The surface this binder covers on the DUF6916 family protein from Longimicrobium sp. is a patch of beta strands and neighbouring loops. It mixes nonpolar side chains, including valine, leucine, proline and phenylalanine, with histidines and charged groups. All the structures and binding effects that follow come from computation rather than measurement.

Target sequence: MPRLGAEPGTYDDFTIDRFLPRVGEVFHVVGEASEPIAILLSEITRLASDDSPIRTRMPFSLVFHAPPGVRLEQQIYRVENPEMEPFDCFLVPIGPDPFGMRFEAVYT

Starting binder, a helical miniprotein of 74 residues: MSEAAEVILILMRMAKKVEAEEYGDSSLFDRAIEAIESDDKELAREVAEEAEEEYPDNERMKVFASFLKKMLEQ

Computed backbone of the complex, before any changes:
């Protein structure tokens, strides 16, 4: 019986500690163009200031930078990084800066 | 050169084109690009620190410095 490869991760499975080691790394948006679209994880922000025992995870946001001209809409994209299972990520364009395009993913 | 460094170079070159006028001289971007291309960690650190010292309240220059510092951690 063949066992399929890793299933894509689900939104609720990702904690801030999964992403912290990936700051400064490239992730790839796949399935949108003939080549994967490179986006750089540039920032992680904690959205709460305490270690509440009630909370299931520390809420956080990710900011990715992409080269100028990269156009992603506000939608769910399949994203990959070699150290993580592939995952579906809701990316929101938050406006460019001088370096290029910026996209945010929020995990609460 | 790593893929991350290649992406950072693209971002730096684009920022140089867009922001050179605002910062009054492109030498910080030129030196950042040189540091990344040469894997010169001492130069990268110097440029990042200079950017933070010269432009302490400029959010774009904070991002500039953070890219250089992330390259140093690879």
């Amino acid at each position: 019986m063949p066992r399929l490869g890793a299933e894509p991760g689900t939104y609720d499975d990702f904690t801030i500690d999964r992403f912290l080691p990936r700051v400064g790394e490239v992730f790839h948006v796949v399935g949108e163009a003939s080549e994967p679209i490179a986006i750089l994880l540039s920032e992680i922000t904690r959205l709460a200031s305490d270690d509440s025992p009630i909370r299931t995870r520390m809420p956080f946001s990710l900011v990715f930078h992409a080269p100028p001209g990269v156009r992603l809409e506000q939608q769910i994209y399949r994203v990959e990084n070699p150290e993580m299972e592939p995952f579906d990520c809701f990316l929101v364009p938050i406006g460019p800066d001088p370096f290029g395009m910026r996209f945010e993913a929020v995990y609460t | 050169m790593s893929e991350a460094a290649e992406v950072i170079l693209i971002l730096m070159r684009m920022a140089k084109k867009v922001e050179a006028e605002e910062y009054g001289d492109s030498s910080l971007f030129d030196r950042a690009i040189e540091a990344i291309e040469s894997d010169d960690k001492e130069l990268a650190r110097e440029v990042a620190e200079e950017a933070e010292e010269e432009y302490p309240d400029n959010e774009r220059m904070k991002v500039f410095a953070s890219f250089l510092k992330k390259m140093l951690e690879q």

The binder meets the target with its first and fourth helices. Helix 1 runs from the target's Val26 and His28 past Pro67 and Pro68 to the loop carrying Pro98 and Phe99. Helix 4 runs from that loop across the target's Leu40 and Ser42 to Val23 and Gly24. Each candidate makes one swap in the template, meaning the best binder so far, and is compared with it.

We begin with methionine 12 to lysine, and the binder is now predicted to bind less readily. Met12, in helix 1, only grazes the target's Phe99, yet with lysine no reliable binding pose emerges. A charge may be unwelcome so near that ring.

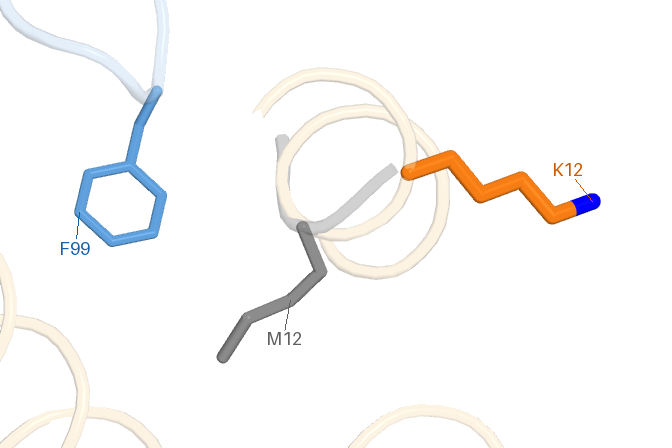
Methionine 12 to lysine, overlaid on the template's pose, with the old side chain in gray, the new one in orange and the target's Phe99 in blue. These views use one predicted model apiece and draw its polar contacts as dashes; only those that persist from model to model count as bonds in the text.

With alanine 4 to methionine, the binder is expected to bind less tightly. Ala4, early in helix 1, brushes the target's Gly24, Val26 and Leu40, and the candidate cannot be placed with confidence. Light contact need not mean spare room, and methionine is probably too long here.

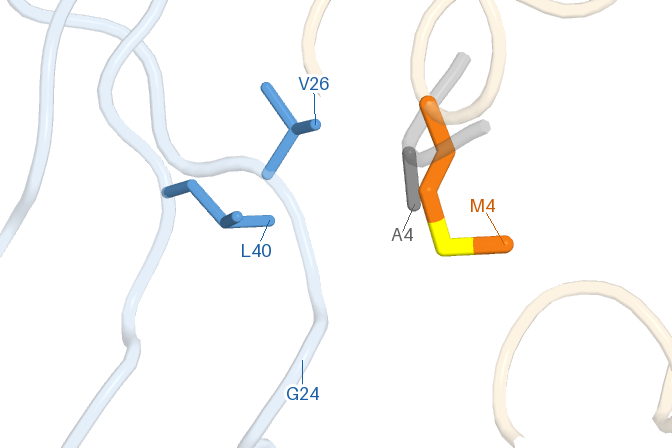
Alanine 4 to methionine, beside the target's Gly24, Val26 and Leu40.

Set phenylalanine 67 to threonine against the template, and the predicted advantage goes to the template. From helix 4, Phe67 lies against the target's Leu40, Ser42 and Phe99. The pose becomes uncertain with threonine, presumably because a short, partly polar side chain covers this patch poorly.

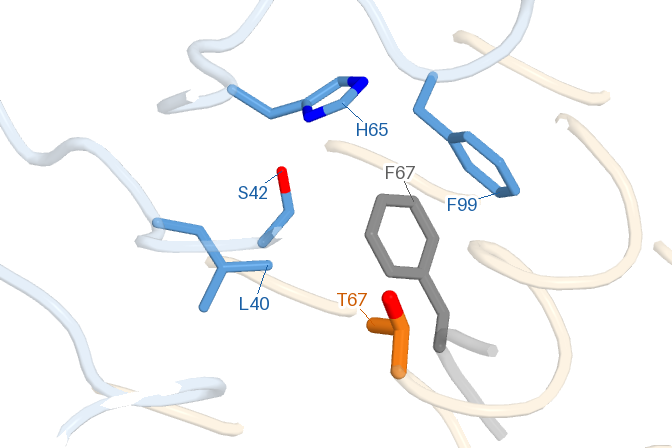
Phenylalanine 67 to threonine, with the target's Leu40, Ser42, His65 and Phe99.

For phenylalanine 64 to isoleucine, predicted affinity is lower than the template's. Phe64, also in helix 4, rests on the target's Phe99, whereas the candidate finds no clear position. Since isoleucine is nonpolar too, the ring's shape or reach seems to matter.

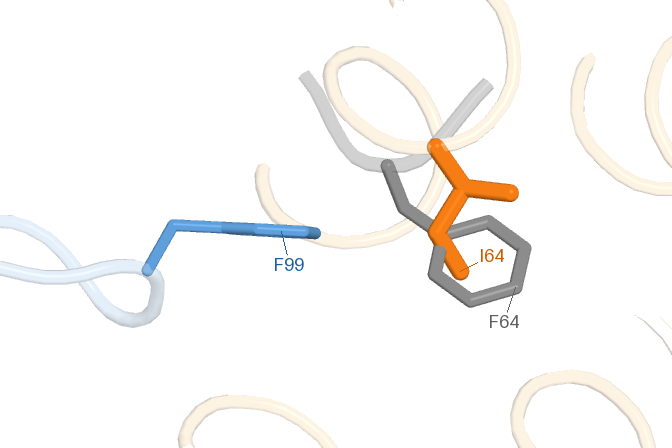
Phenylalanine 64 to isoleucine, next to the target's Phe99.

Swap valine 7 to alanine, and the modelled binder takes to the target less readily. Val7 sits in helix 1 against the target's Val26, and trimming it leaves the docking in doubt. Alanine probably falls short of that nonpolar partner.

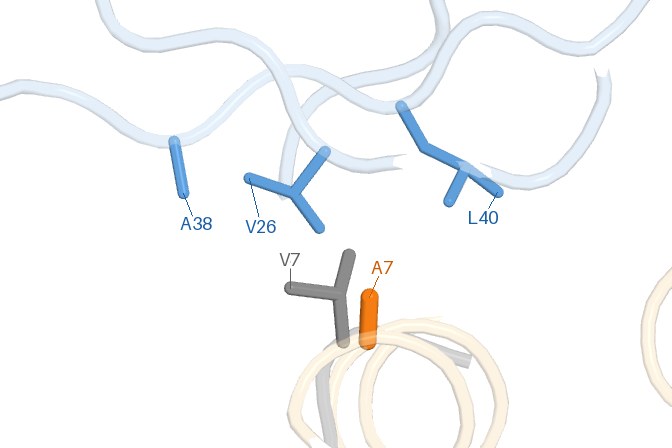
Valine 7 to alanine, overlaid on the template's pose, with the target's Val26, Ala38 and Leu40.

With leucine 11 to phenylalanine, we expect looser binding. Leu11, midway along helix 1, presses against the target's Phe99. Aromatic rings often pair well, but this candidate has no dependable pose, which suggests that the space suits leucine better than a larger, rigid ring.

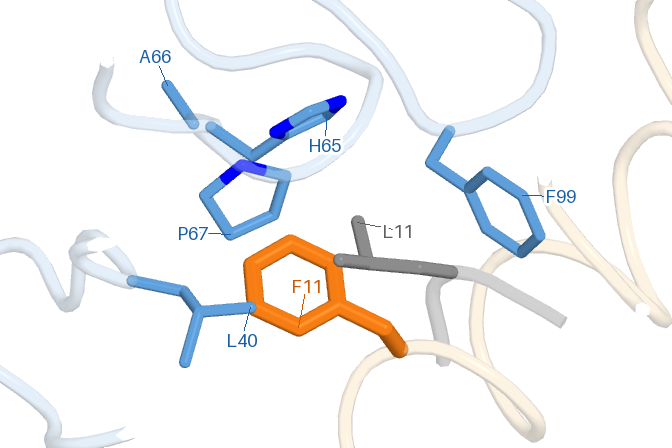
Leucine 11 to phenylalanine, among the target's Leu40, His65, Ala66, Pro67 and Phe99.

Isoleucine 33 to phenylalanine versus the template: the computed advantage lies with the template. Ile33 belongs to helix 2 and has no lasting contact with the target, so the contacts do not explain why the pose turns uncertain. The ring might disturb the binder's own packing.

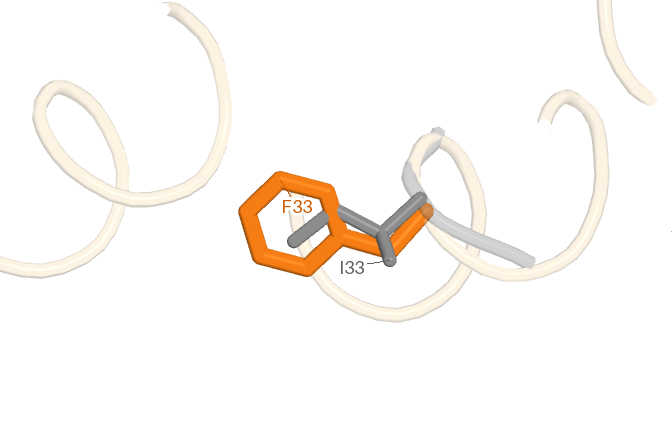
Isoleucine 33 to phenylalanine, overlaid on the template's pose, with no target residue near enough to draw.

For lysine 70 to leucine, predicted affinity is far higher. In helix 4, both side chains lie against the target's Val23 and Gly24, but leucine does so without bringing a charge to a largely nonpolar spot. It may also seat the whole binder better, since the binder's Leu11 now reaches the target's His65, and its Arg60 reaches the target's Phe99. This candidate becomes the template.

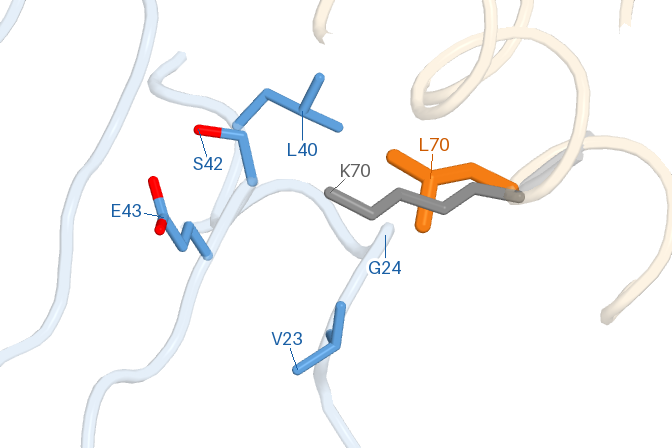
Lysine 70 to leucine, with the target's Val23, Gly24, Leu40, Ser42 and Glu43.

Change glutamate 3 to tyrosine, and the binder is predicted to bind far less readily. Glu3, near the start of helix 1, leans on the target's Val26 and hydrogen bonds to its His28. With tyrosine there is no convincing pose. The bulky ring probably cannot reproduce the way the carboxylate meets the histidine.

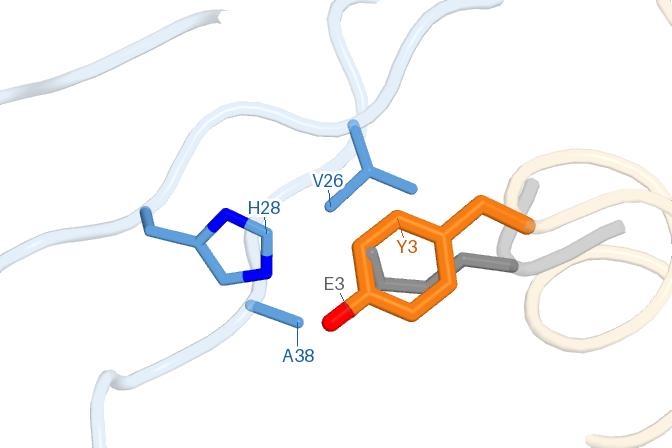
Glutamate 3 to tyrosine, overlaid on the template's pose, with the target's Val26, His28 and Ala38.

With leucine 11 to tyrosine, the binder is expected to bind much less tightly. Leu11 now touches the target's His65 and Phe99, while the candidate's placement is unresolved. Both rings tried here fare poorly, pointing to bulk or shape as the shared problem.

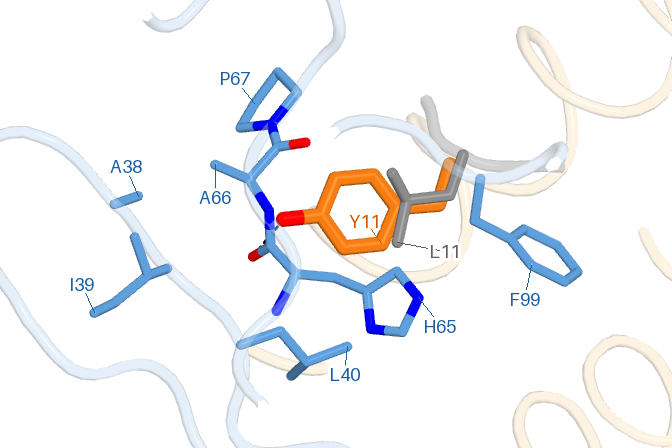
Leucine 11 to tyrosine, among target residues including Leu40, His65, Pro67 and Phe99.

Compare valine 63 to lysine with the template, and the predicted advantage goes to the candidate. Val63, in helix 4, contacts the target's Phe99. Lysine keeps that contact and adds a salt bridge to the target's Glu43. The likely lesson is that lysine can do two jobs, packing with its hydrocarbon stem and pairing with its charged tip.

Elsewhere, the binder's Met12, Val18 and Leu70 gain contact with the target's Phe99, Pro98 and Ser42, respectively. Leu70 leaves the target's Val23, and the binder's Arg60 lets go of Pro98 and Phe99. Lys63 joins Leu70 in the template.

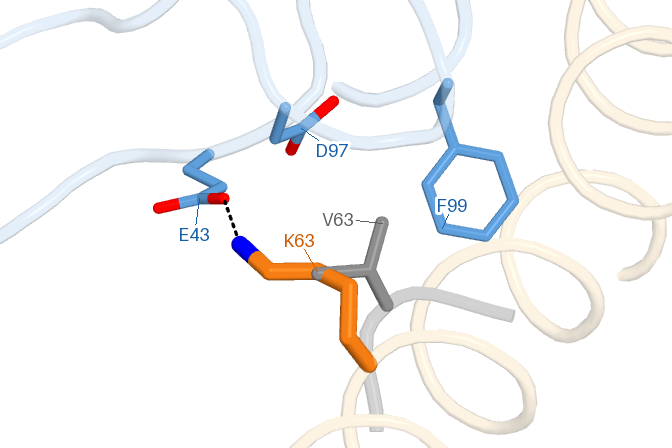
Valine 63 to lysine, with the target's Glu43, Asp97 and Phe99.

For valine 7 to histidine, computed affinity is lower. In this template Val7 touches the target's Val26 and Leu40. Histidine keeps these partners, adds Ala38 and Ile39, and hydrogen bonds to the backbone of the target's His65, while the binder's Leu11 gains the target's Pro67. The added contacts do not explain the outcome, though burying a polar ring may cost more than they repay. Taken with alanine, this suggests a site for a medium-sized nonpolar residue.

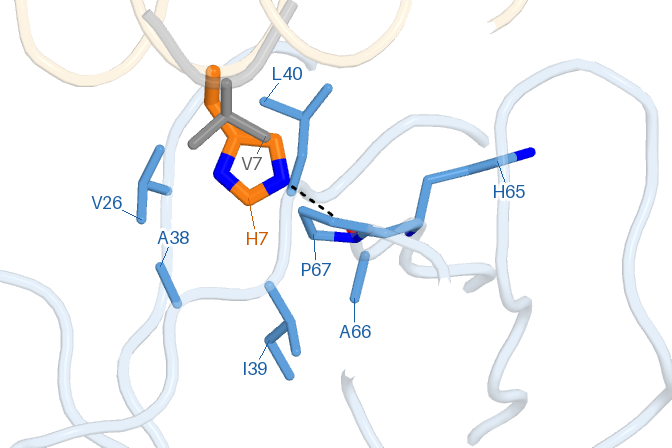
Valine 7 to histidine, with target residues including Val26, Ala38, Ile39, Leu40 and His65.

Swap arginine 60 to isoleucine, and the binder is now predicted to bind more readily. Arg60, in helix 4, has no stable hold on the target in this template. Isoleucine settles against the target's Pro98 and Phe99, whose rings plausibly suit a compact nonpolar neighbour better than a flexible, charged one. The binder's Met14 takes over from Met12 in touching Phe99, and its Leu70 shifts from the target's Ser42 back to Val23. Ile60 is carried forward.

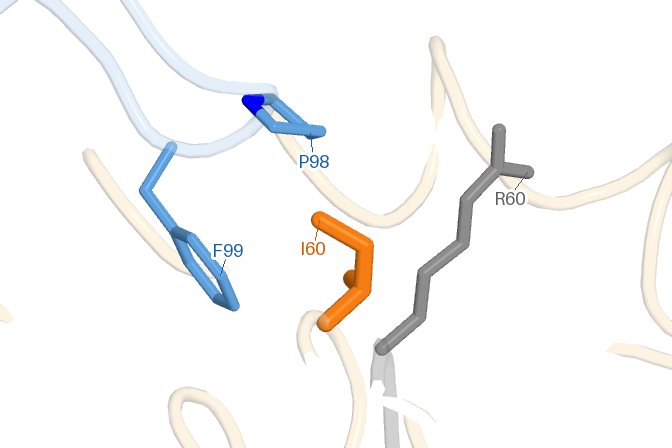
Arginine 60 to isoleucine, beside the target's Pro98 and Phe99.

With lysine 63 to tryptophan, binding is expected to be less tight. In the current template, Lys63 lies on the target's Phe99 and forms its salt bridge with Asp97, despite the like charge of the target's Arg102 nearby. Tryptophan spreads over the target's Ser42, Glu43, His65 and Phe99, but the bridge is gone and the binder's Phe67 loses Ser42. Lysine thus outdoes both valine and tryptophan, probably because it can pair with an acid.

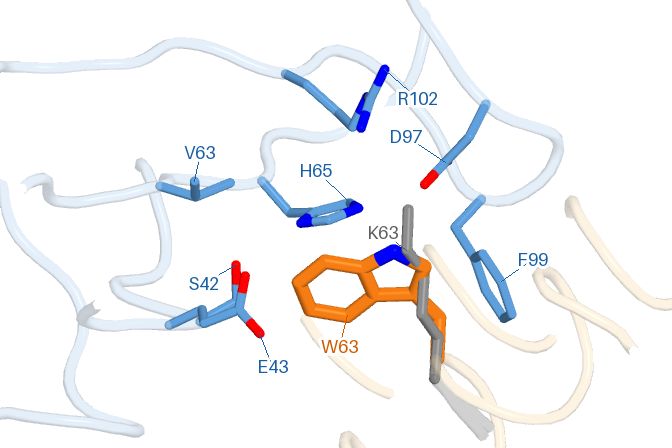
Lysine 63 to tryptophan, with target residues including Ser42, Glu43, His65, Asp97, Phe99 and Arg102.

Glutamine 74 to leucine against the template is a predicted tie. Gln74, at the binder's tail, hydrogen bonds to the backbone of the target's Gly24, which leucine merely skims. A bond at a chain end may be worth little when water can replace it. The template keeps glutamine.

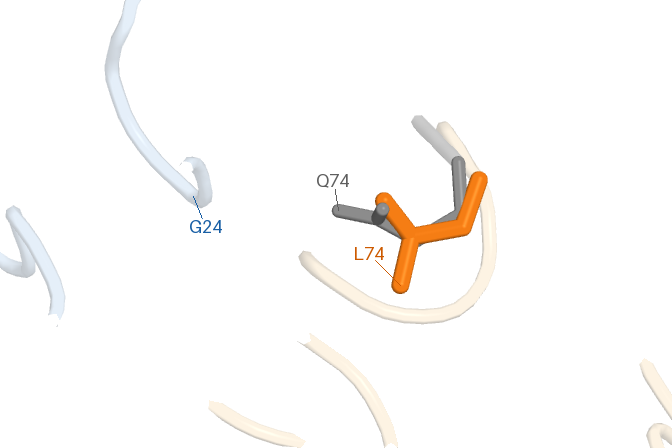
Glutamine 74 to leucine, near the target's Gly24.

For alanine 15 to glycine, modelled affinity is similar. Ala15, in helix 1, nestles against the target's Pro98 and Phe99 and makes a backbone-to-backbone hydrogen bond with Pro98. Glycine retains only a faint touch on that loop, and the binder's Phe67 loses the target's Ser42. The contacts do not tell us why these losses cost so little. Alanine stays.

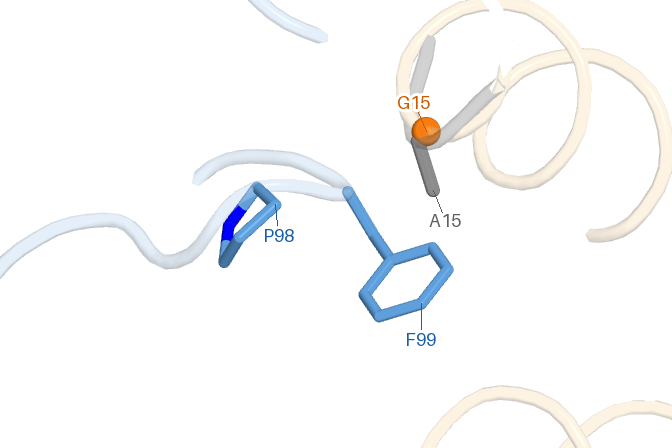
Alanine 15 to glycine, beside the target's Pro98 and Phe99.

Change phenylalanine 67 to asparagine, and the binder is predicted to bind far less readily. Phe67 covers the target's Leu40, Ser42, His65 and Phe99. The candidate adopts a different pose, with asparagine hydrogen bonding to the backbone of the target's Gly24. As with threonine, a small polar side chain seems unable to replace the nonpolar packing.

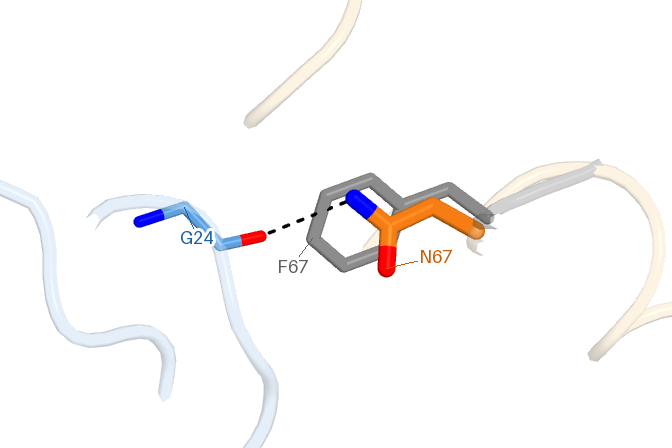
Phenylalanine 67 to asparagine, with the template overlaid on the candidate's pose and the target's Gly24 drawn.

With phenylalanine 67 to leucine, the binder is expected to bind about as tightly. Of the ring's partners, leucine keeps only the target's Phe99, but the binder's Val7 and Leu70 pick up the target's Leu40 and Ser42, respectively. Position 67 therefore appears to need nonpolar bulk, which need not be aromatic. The template retains phenylalanine.

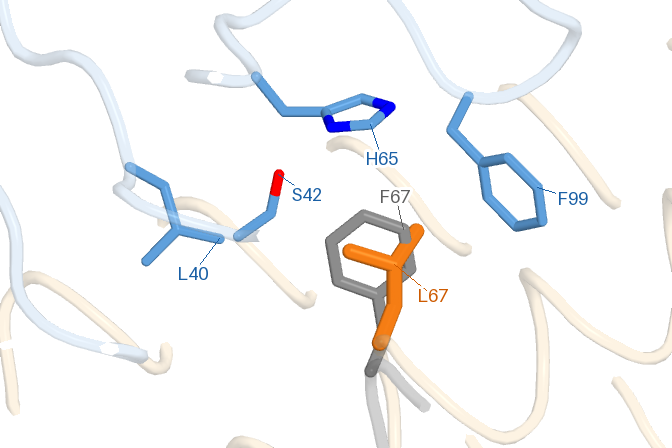
Phenylalanine 67 to leucine, with the target's Leu40, Ser42, His65 and Phe99.

The best design overall combines lysine 70 to leucine, valine 63 to lysine and arginine 60 to isoleucine, all in helix 4. It is predicted to bind far better than the starting binder, and its interface is modelled with confidence.

Final sequence: MSEAAEVILILMRMAKKVEAEEYGDSSLFDRAIEAIESDDKELAREVAEEAEEEYPDNEIMKKFASFLKLMLEQ

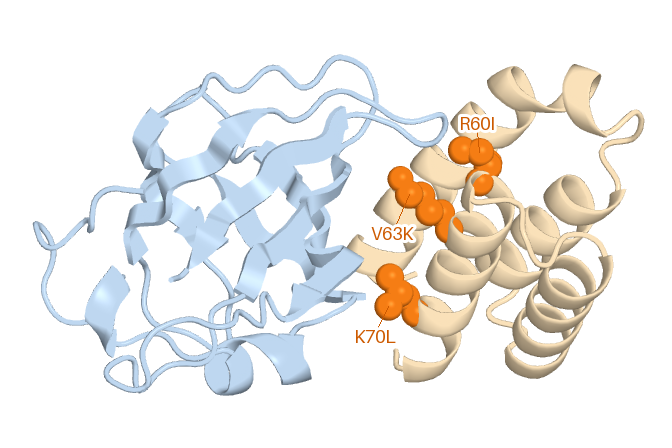
The final complex, with the target in pale blue, the binder in pale orange and the binder's Ile60, Lys63 and Leu70 side chains as orange spheres.

What does this target want from a binder? The predictions favor a well-fitted nonpolar collar around its Pro98 and Phe99. On the binder, that means leucine at 11, isoleucine at 60, phenylalanine at 64 and either phenylalanine or leucine at 67. Farther along the interface, they favor valine at 7, a small residue at 4 and, especially, leucine at 70 against the target's Val23 and Gly24. The preferred charges have specific partners: the binder's Glu3 with the target's His28, and its Lys63 with the target's Asp97 or Glu43. Binder positions 15 and 74 tolerate the swaps tried.

The predictions disfavor aromatic rings at binder positions 3, 11 and 63, small polar residues at 67, lysine at 12, methionine at 4, and either alanine or histidine at 7. Even away from the interface, phenylalanine at 33 is best avoided. Extra contacts alone are a poor guide on this surface, where the favored side chains match their site in size, shape and charge.